Target: galactose-specific C-type lectin from the Culex pipiens complex.

Target sequence: MTQTWQNSRESQNANWFKAVEHCHSLGMQLVTIESKAKNDEVATFINTTESYNKYNYWIGGSDLAQKFSFKWLATGKPFEYTNWSANEPNNANNNEDCVHIVHQPQLRQFWTWNDHRCSKELDFLCENIASPVSGDSSEIKFFK

Starting minibinder sequence: MKITKEELKMIDSLPPEKSKKLKEIVEKALEQAKDPDDEEDVRVMLYTVVAMSPKNQTLLIKFLQSR

The two are predicted to dock like this:
Amino acid sequence: MTQTWQNSRESQNANWFKAVEHCHSLGMQLVTIESKAKNDEVATFINTTESYNKYNYWIGGSDLAQKFSFKWLATGKPFEYTNWSANEPNNANNNEDCVHIVHQPQLRQFWTWNDHRCSKELDFLCENIASPVSGDSSEIKFFK
Amino acid sequence: MKITKEELKMIDSLPPEKSKKLKEIVEKALEQAKDPDDEEDVRVMLYTVVAMSPKNQTLLIKFLQSR
């Protein structure tokens, strides 16, 4: 059974860990973005379903396990494809370990990634967990 | 910075294997914390993980220990 947040209308800003828990409680996972095509799909989904002021979403990447080594929670695999904003990941103070996707045209950030403090409460993106047999079952949901 | 007595009680409420692993994760993270904001981030992680379902605790602890 697939459920969309359009029907729930629930607002759930959450730190990165709570976002992980929430996606899993729905049988989903924080979004994994391993290709440009996937990044474009996520951007299109957000752009077509969100109001004007929604531009920061947790996704499922983090370097909490080992500093400067970003991995996807869902797969355990290190980042290969990336879409960092200019000058990111900065890591100047080494306390921004969780990844969010942003759309801030005034900063020339068009669906690019920044790292941020994992304790920050943001909107987040869940996706269906892919079936091991079926070819295309990804579905992205917003939680705010 | 050190795990508080109250935080140790939270960790010790978990099954022994999870308790040991989570304690290691939190101790290392607090040792590396440079300021109160870092410390807050670690404590938010601890409080959130302890409150998770057992399955999600296992998943996240495994991720946090991955290299």

All structures and outcomes here are computer predictions of binding, and none was measured.

## Variant 1

Due to K34L and N56H, the predicted interaction was severely undermined. In the starting design, binder Asn56 in helix 4 had lain against target His24 and hydrogen-bonded to it and to Glu21, whereas loop residue Lys34 had only grazed target Asn94. The variant could not be placed reliably on the target. A bulkier histidine may have disrupted the bonds at position 56, although the swaps were not tested separately.

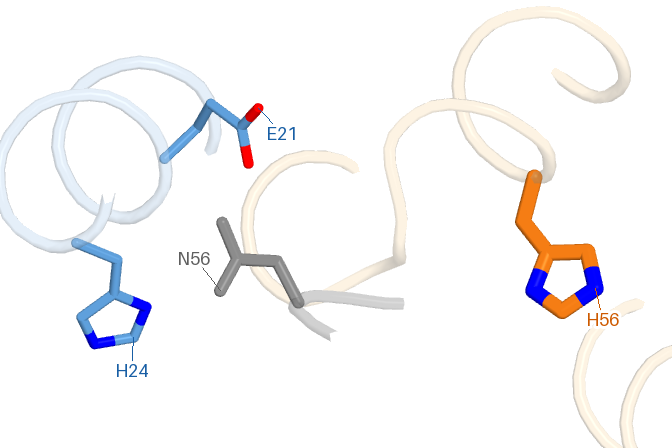
N56H is overlaid on the earlier pose near target Glu21 and His24, with the old side chain gray, the new one orange and target residues blue. Here and below, any dashes link polar atoms that lie close in one sampled model; the text follows the consensus of the predictions, so the two can differ.

## Variant 2

With D38L, M52E, L59A and F63Q, the predicted affinity for the target fell steeply. Binder Met52 had rested on target Phe17 and Glu21, and Phe63 on target Ser62, Lys71 and Leu73, while Asp38 and Leu59 had been peripheral. No dependable pose emerged. Plausibly, glutamate at 52 was repelled by target Glu21, and glutamine at 63 lacked the flat surface of a ring.

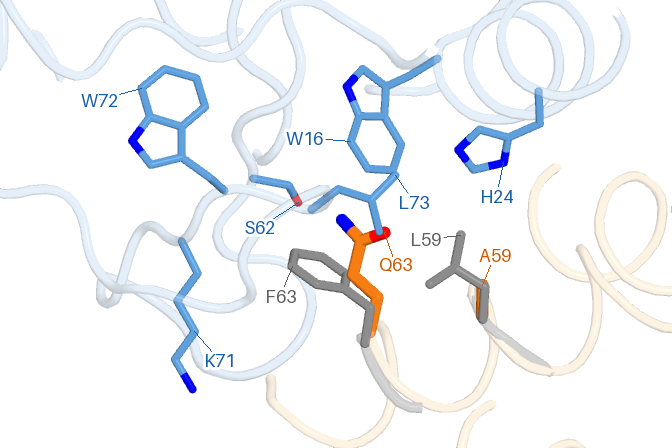
F63Q and L59A are overlaid on the earlier pose near target His24, Ser62, Lys71 and Leu73.

## Variant 3

In this variant, K34S and V49I rendered the binder stickier toward the target, as modelled. Neither Ser34 in the loop nor Ile49 in helix 3 held a persistent target contact. Elsewhere, binder Asp38 settled against target Asn95, and binder Asn56 lost its hydrogen bond to target Glu21. These contacts did not readily explain the gain, which may have been indirect. Both swaps were carried forward as the running best.

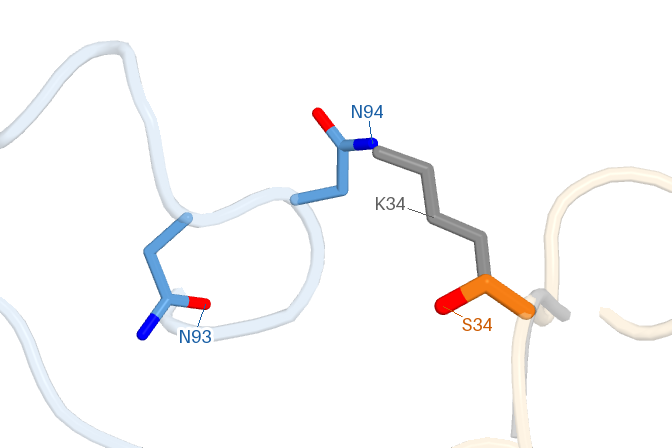
K34S is shown beside target Asn93 and Asn94.

## Variant 4

Against the target, the form with L59H and S66I was predicted to perform worse than the running best. His59 in binder helix 4 kept the leucine's contact with target Leu73 and added a hydrogen bond to that residue's backbone, but neighboring Leu60 lost touch with it. In the binder's terminal loop, Ile66 merely lay against target Lys71, to which serine had hydrogen-bonded. The new bond apparently did not offset the losses, and neither swap was kept.

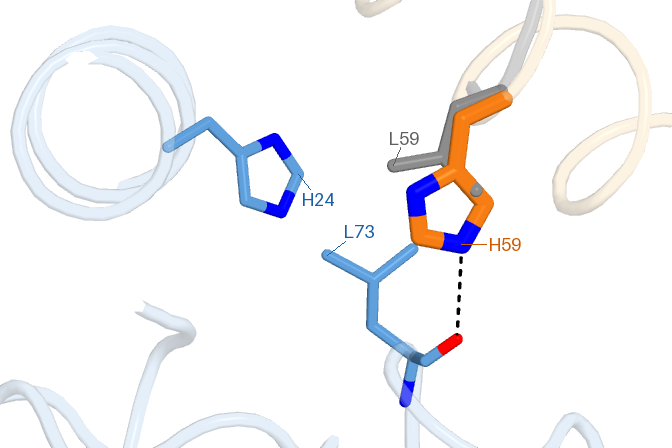
L59H is shown with target His24 and Leu73.

## Variant 5

The predicted affinity conferred by D37W, S53N and L64M trailed that of the running best by a wide margin. Binder Asp37 had sat at the fringe of target Arg117, Ser53 had made a backbone hydrogen bond with target Glu21, and binder Leu64 had packed against the target's own Leu64. The new pose was too uncertain to interpret. Tryptophan may have been a poor substitute for an acid near the arginine, but any of the swaps could have contributed.

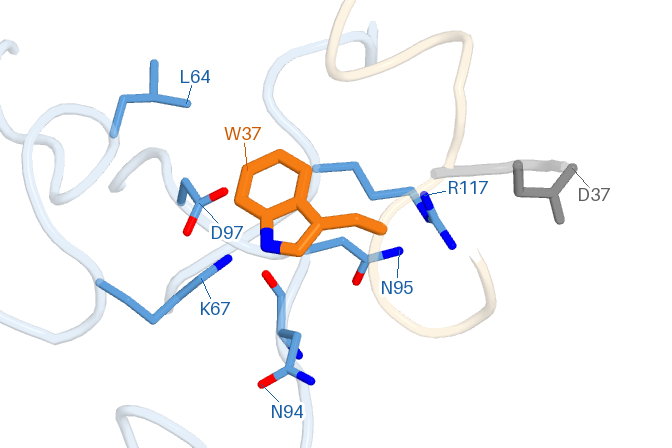
D37W is overlaid on the earlier pose near target Asn94, Asn95, Asp97 and Arg117.

## Variant 6

Due to D37S, T48Q, M52L and R67Y, the modelled interaction was greatly weakened. Binder Thr48 in helix 3 and Met52 in the following loop had together covered target Phe17, Lys18 and Glu21, and terminal Arg67 had made a backbone hydrogen bond with target Lys71. No credible complex was obtained. A longer side chain at 48 and a branched one at 52 may have spoiled the fit around target Phe17, while serine removed the charge at 37.

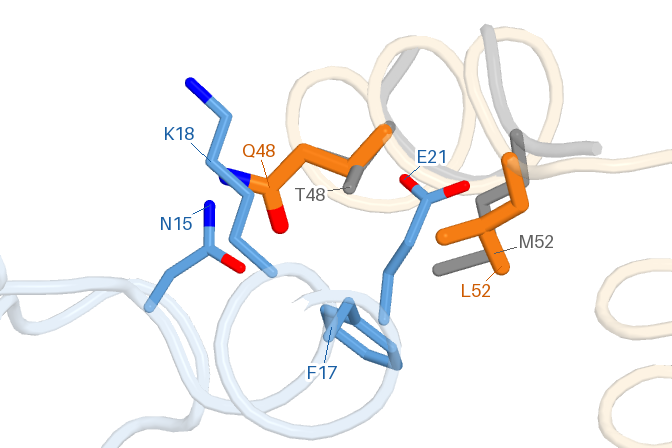
T48Q and M52L are overlaid on the earlier pose near target Asn15, Phe17, Lys18 and Glu21.

## Variant 7

With M45P, T48I, L59H and L60A, the computed affinity dropped sharply. Binder Met45 and Thr48 had packed against target Phe17, and Leu59 and Leu60 against target Leu73, so both hydrophobic patches were altered at once. The binder's placement became unreliable. Proline, which cannot donate a backbone hydrogen bond, may have distorted helix 3, and alanine at 60 offered much less nonpolar surface.

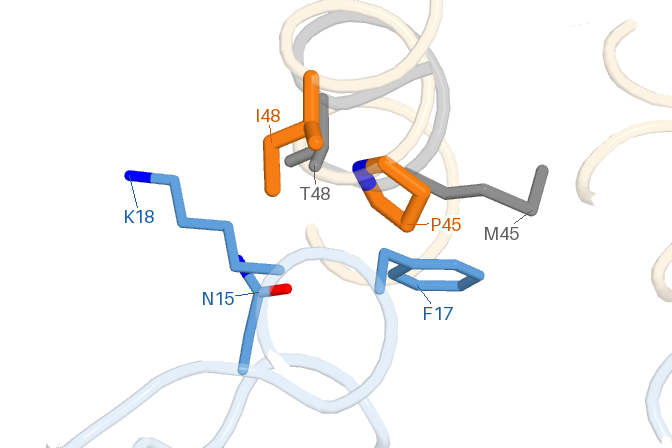
T48I and M45P are overlaid on the earlier pose near target Asn15, Phe17 and Lys18.

## Variant 8

Here D37E, L64V and S66G made the binder stickier toward the target in the prediction. Where binder Asp37 had only brushed target Arg117, Glu37 lay against it and formed a salt bridge and a backbone hydrogen bond. Binder Val64 still met target Leu64, while Gly66 gave up the serine's hydrogen bond to target Lys71. The longer reach of glutamate offered the likeliest explanation, though it was not isolated. All three swaps entered the running best.

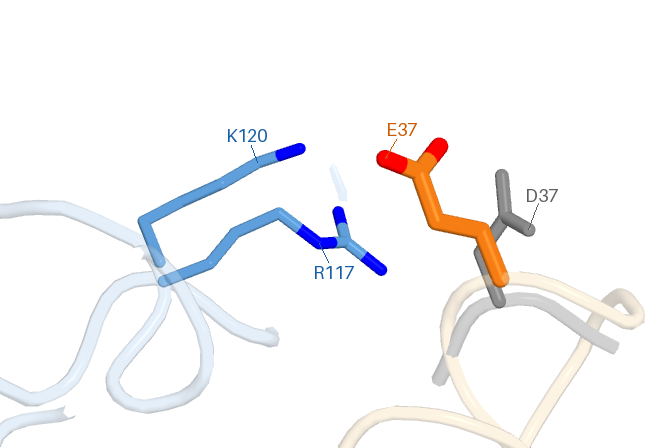
D37E is shown with target Arg117 and Lys120.

## Variant 9

Against the target, the variant carrying V44I, S53R, F63M and G66N was predicted to perform far worse than the running best. Binder Ile44 and Arg53 preserved the earlier contacts with target Ser119 and Glu21, respectively, and Asn66 stayed marginal. Binder Met63 kept target Leu73 but exchanged Ser62 and Lys71 for Trp16 and Leu64.

The rest of helix 4 also changed partners. Binder Asn56 and Leu59 gained packing on target Glu21 and His24, respectively, but Asn56 lost its hydrogen bond to His24 and Leu60 left target Leu73. Losing the ring at 63 may have reseated this helix less favorably.

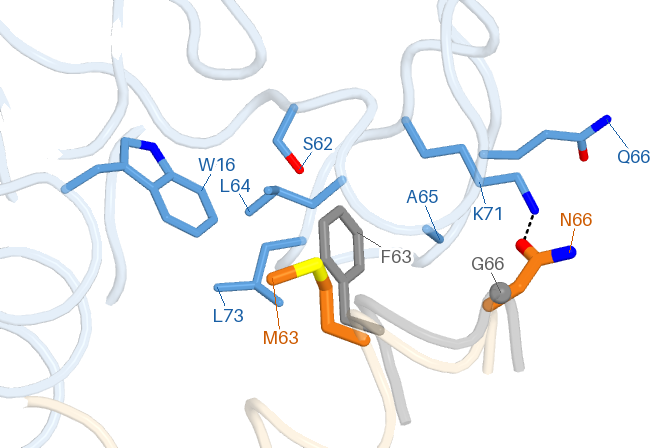
F63M and G66N are shown with target Trp16, Ser62, Leu64, Ala65, Lys71 and Leu73.

## Variant 10

The affinity expected from D38L, A51N, M52D and V64W fell far short of that of the running best. Binder Asp38 had by then been hydrogen-bonded to target Asn95 and salt-bridged to Arg117, whereas Leu38 only skimmed target Asn94. Binder Asp52 lost target Phe17 and brought a negative charge close to Glu21, and adjacent Ser53 lost its backbone bond to that glutamate. Binder Asn51 remained peripheral, and Trp64 still touched target Leu64. Removing a favorable charge pair while adding a repulsive one probably contributed to the decline.

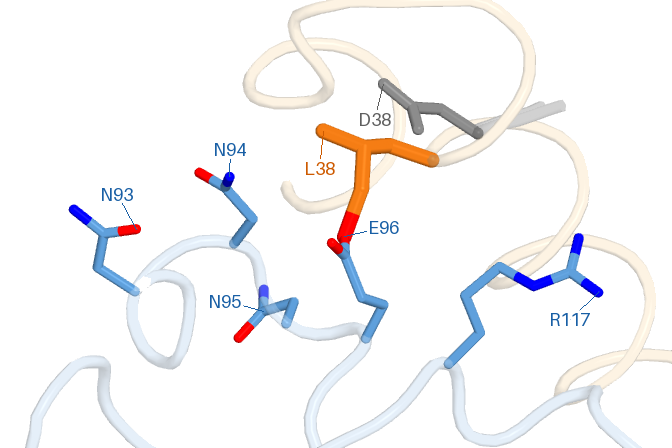
D38L is shown near target Asn94, Asn95 and Arg117.

## Variant 11

Due to E37L, D41N and G66T, the predicted interaction was heavily undermined. Binder Leu37 still lay against target Arg117, but without the salt bridge or backbone hydrogen bond. Binder Asp41, also in helix 3, had paired with the same arginine and hydrogen-bonded to target Ser119, whereas Asn41 scarcely reached either. Binder Thr66 only grazed target Ala65. Since asparagine resembles aspartate in size, the result suggested that this patch depended on charge as well as shape.

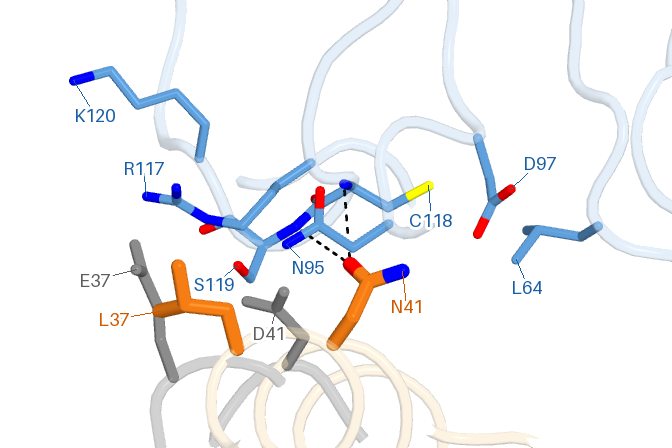
D41N and E37L are shown near target Asn95, Arg117 and Ser119.

## Variant 12

With E37Q, S53Y and L59Y, the modelled affinity fell a long way, and no trustworthy pose remained. Glutamine retained the length of binder Glu37 but not the charge that had paired with target Arg117. The tyrosines added bulk at binder positions 53 and 59, which had adjoined target Glu21 and Leu73. Lost attraction, crowding or both could have been responsible.

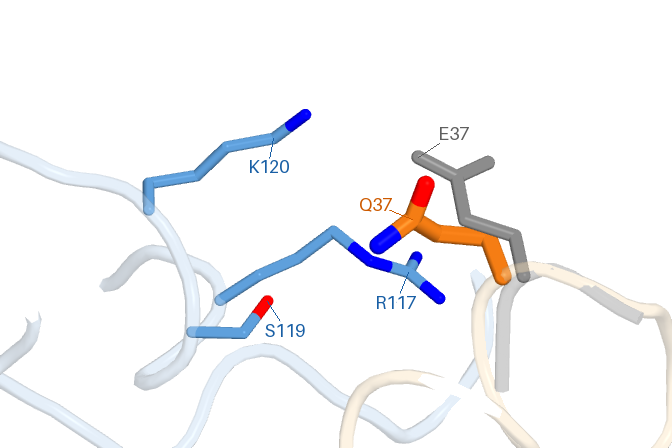
E37Q is overlaid on the earlier pose near target Arg117, Ser119 and Lys120.

## Variant 13

The swaps K18N, A29K, F63H and V64L rendered the binder stickier toward the target, according to the prediction. Binder His63 kept the phenylalanine's packing on target Lys71 and Leu73 and hydrogen-bonded to Ser62, as suited a polar ring at a partly polar site. From binder helix 2, Lys29 reached the backbone of target Leu64 with a hydrogen bond, where alanine had made no lasting contact. The restored binder Leu64 packed against that same residue, and Asn18 stayed out of the interface.

Binder Gly66 also gained a backbone hydrogen bond with target Lys71. Binder Asp41 lost its packing on target Arg117 but kept the salt bridge, and Ser53 lost its bond to target Glu21. The new hydrogen bonds may have outweighed these losses. All four swaps were carried forward.

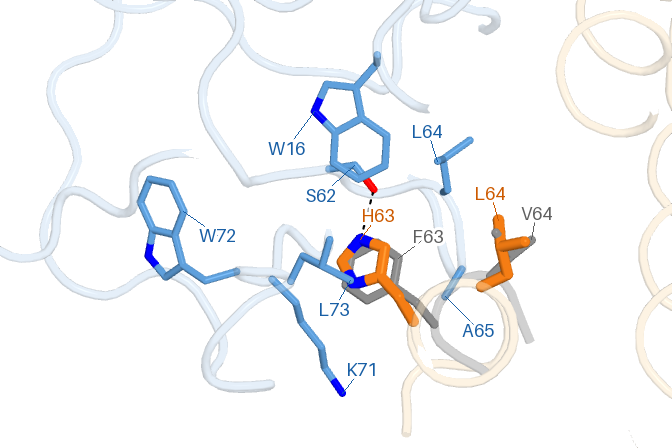
F63H and V64L are shown with target Ser62, Leu64, Lys71 and Leu73.

## Variant 14

Against the target, the form bearing E37L, V44I and L64H was predicted to fare much worse than the running best, and its pose was unresolved. The swaps removed the charge that binder Glu37 had presented to target Arg117, enlarged the valine resting on target Ser119, and put a polar ring where leucine had met target Leu64. E37L and V44I had each appeared in an earlier unfavorable variant, but never alone.

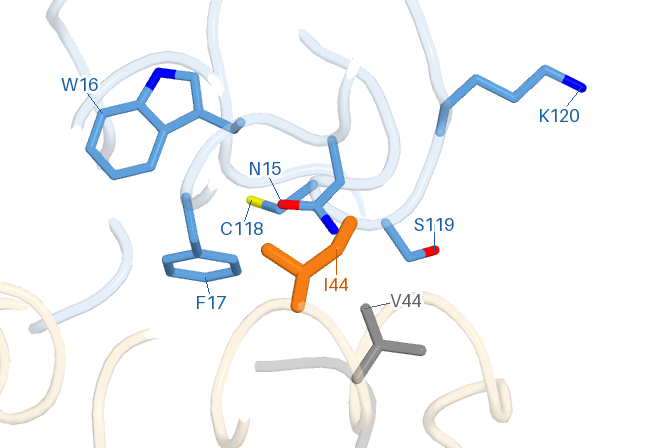
V44I is overlaid on the earlier pose near target Asn15, Phe17 and Ser119.

## Variant 15

The computed affinity conferred by M52S, L59F and L64G lagged far behind that of the running best. Binder Met52 had covered target Phe17 and Glu21, Leu59 had touched target His24 and Leu73, and binder Leu64 had met target Leu64. No convincing placement was found. Serine and glycine presumably left nonpolar surface uncovered, while phenylalanine may have fitted poorly at 59.

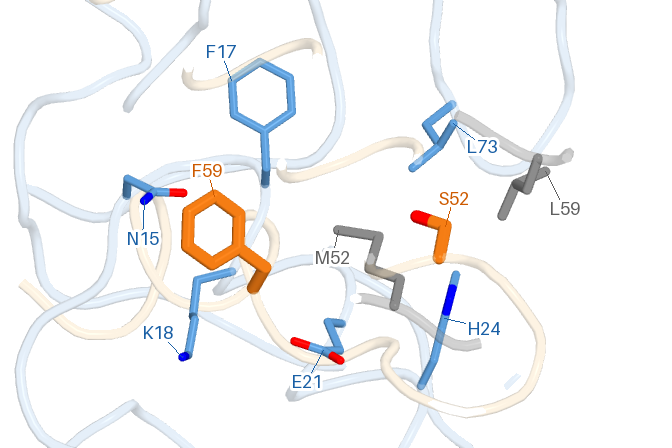
L59F and M52S are overlaid on the earlier pose near target Phe17, Glu21, His24 and Leu73.

## Variant 16

Due to T48N and M52G, the predicted interaction was greatly weakened, leaving no reliable pose. Binder Thr48 had hydrogen-bonded to target Asn15 while packing on Phe17 and Lys18, and Met52 had also lain against Phe17. Asparagine lacks threonine's methyl group and glycine has no side chain, so the loss probably arose around their shared partner, Phe17.

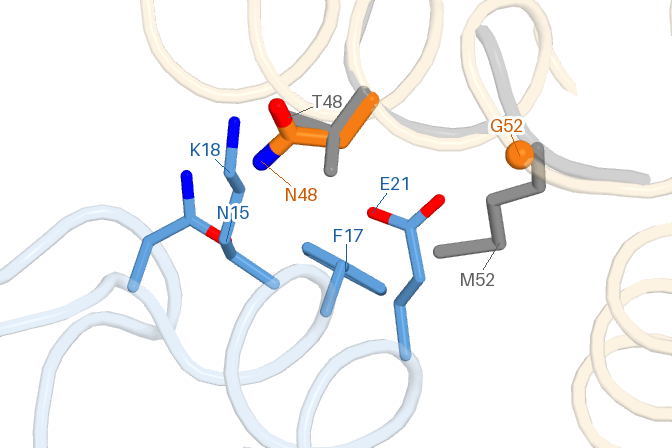
T48N and M52G are overlaid on the earlier pose near target Asn15, Phe17, Lys18 and Glu21.

## Final design

Variant 13 was the best overall, with a confidently modelled interface and predicted binding far better than that of the start. Its net swaps were K18N, A29K, K34S, D37E, V49I, F63H and S66G.

Final sequence: MKITKEELKMIDSLPPENSKKLKEIVEKKLEQASDPEDEEDVRVMLYTIVAMSPKNQTLLIKHLQGR

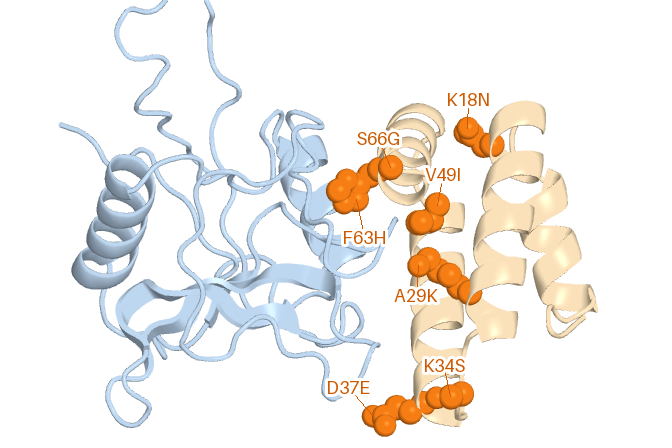
The final complex is shown with the target pale blue, the binder pale orange and side chains that differ from the start as orange spheres.

## What the predictions favored

Because swaps always came in groups, preferences at single positions remained inferences. The predictions favored acids at the start of binder helix 3, with Glu37, Asp38 and Asp41 all pairing with target Arg117 and the aspartates also bonding to Asn95 and Ser119. They favored largely nonpolar cover for target Phe17 from binder Met45, Thr48, Met52 and Leu60, with compact Val44 against target Ser119.

In binder helix 4, the preferred side chains were a small amide at 56 for target His24, leucines at 59 and 60 for target Leu73, and a ring at 63, where histidine could also bond to target Ser62. Leucine or valine at 64 suited target Leu64, whose backbone was within reach of a lysine at binder position 29. Serine or glycine was accommodated at 66.

The predictions argued against neutralizing the acids facing target Arg117, placing an acid at binder position 52 beside target Glu21, putting proline within helix 3, or adding bulk at 44, 53 or 66. Every variant that replaced binder Thr48, Met52 or Leu59 was also predicted to bind less well.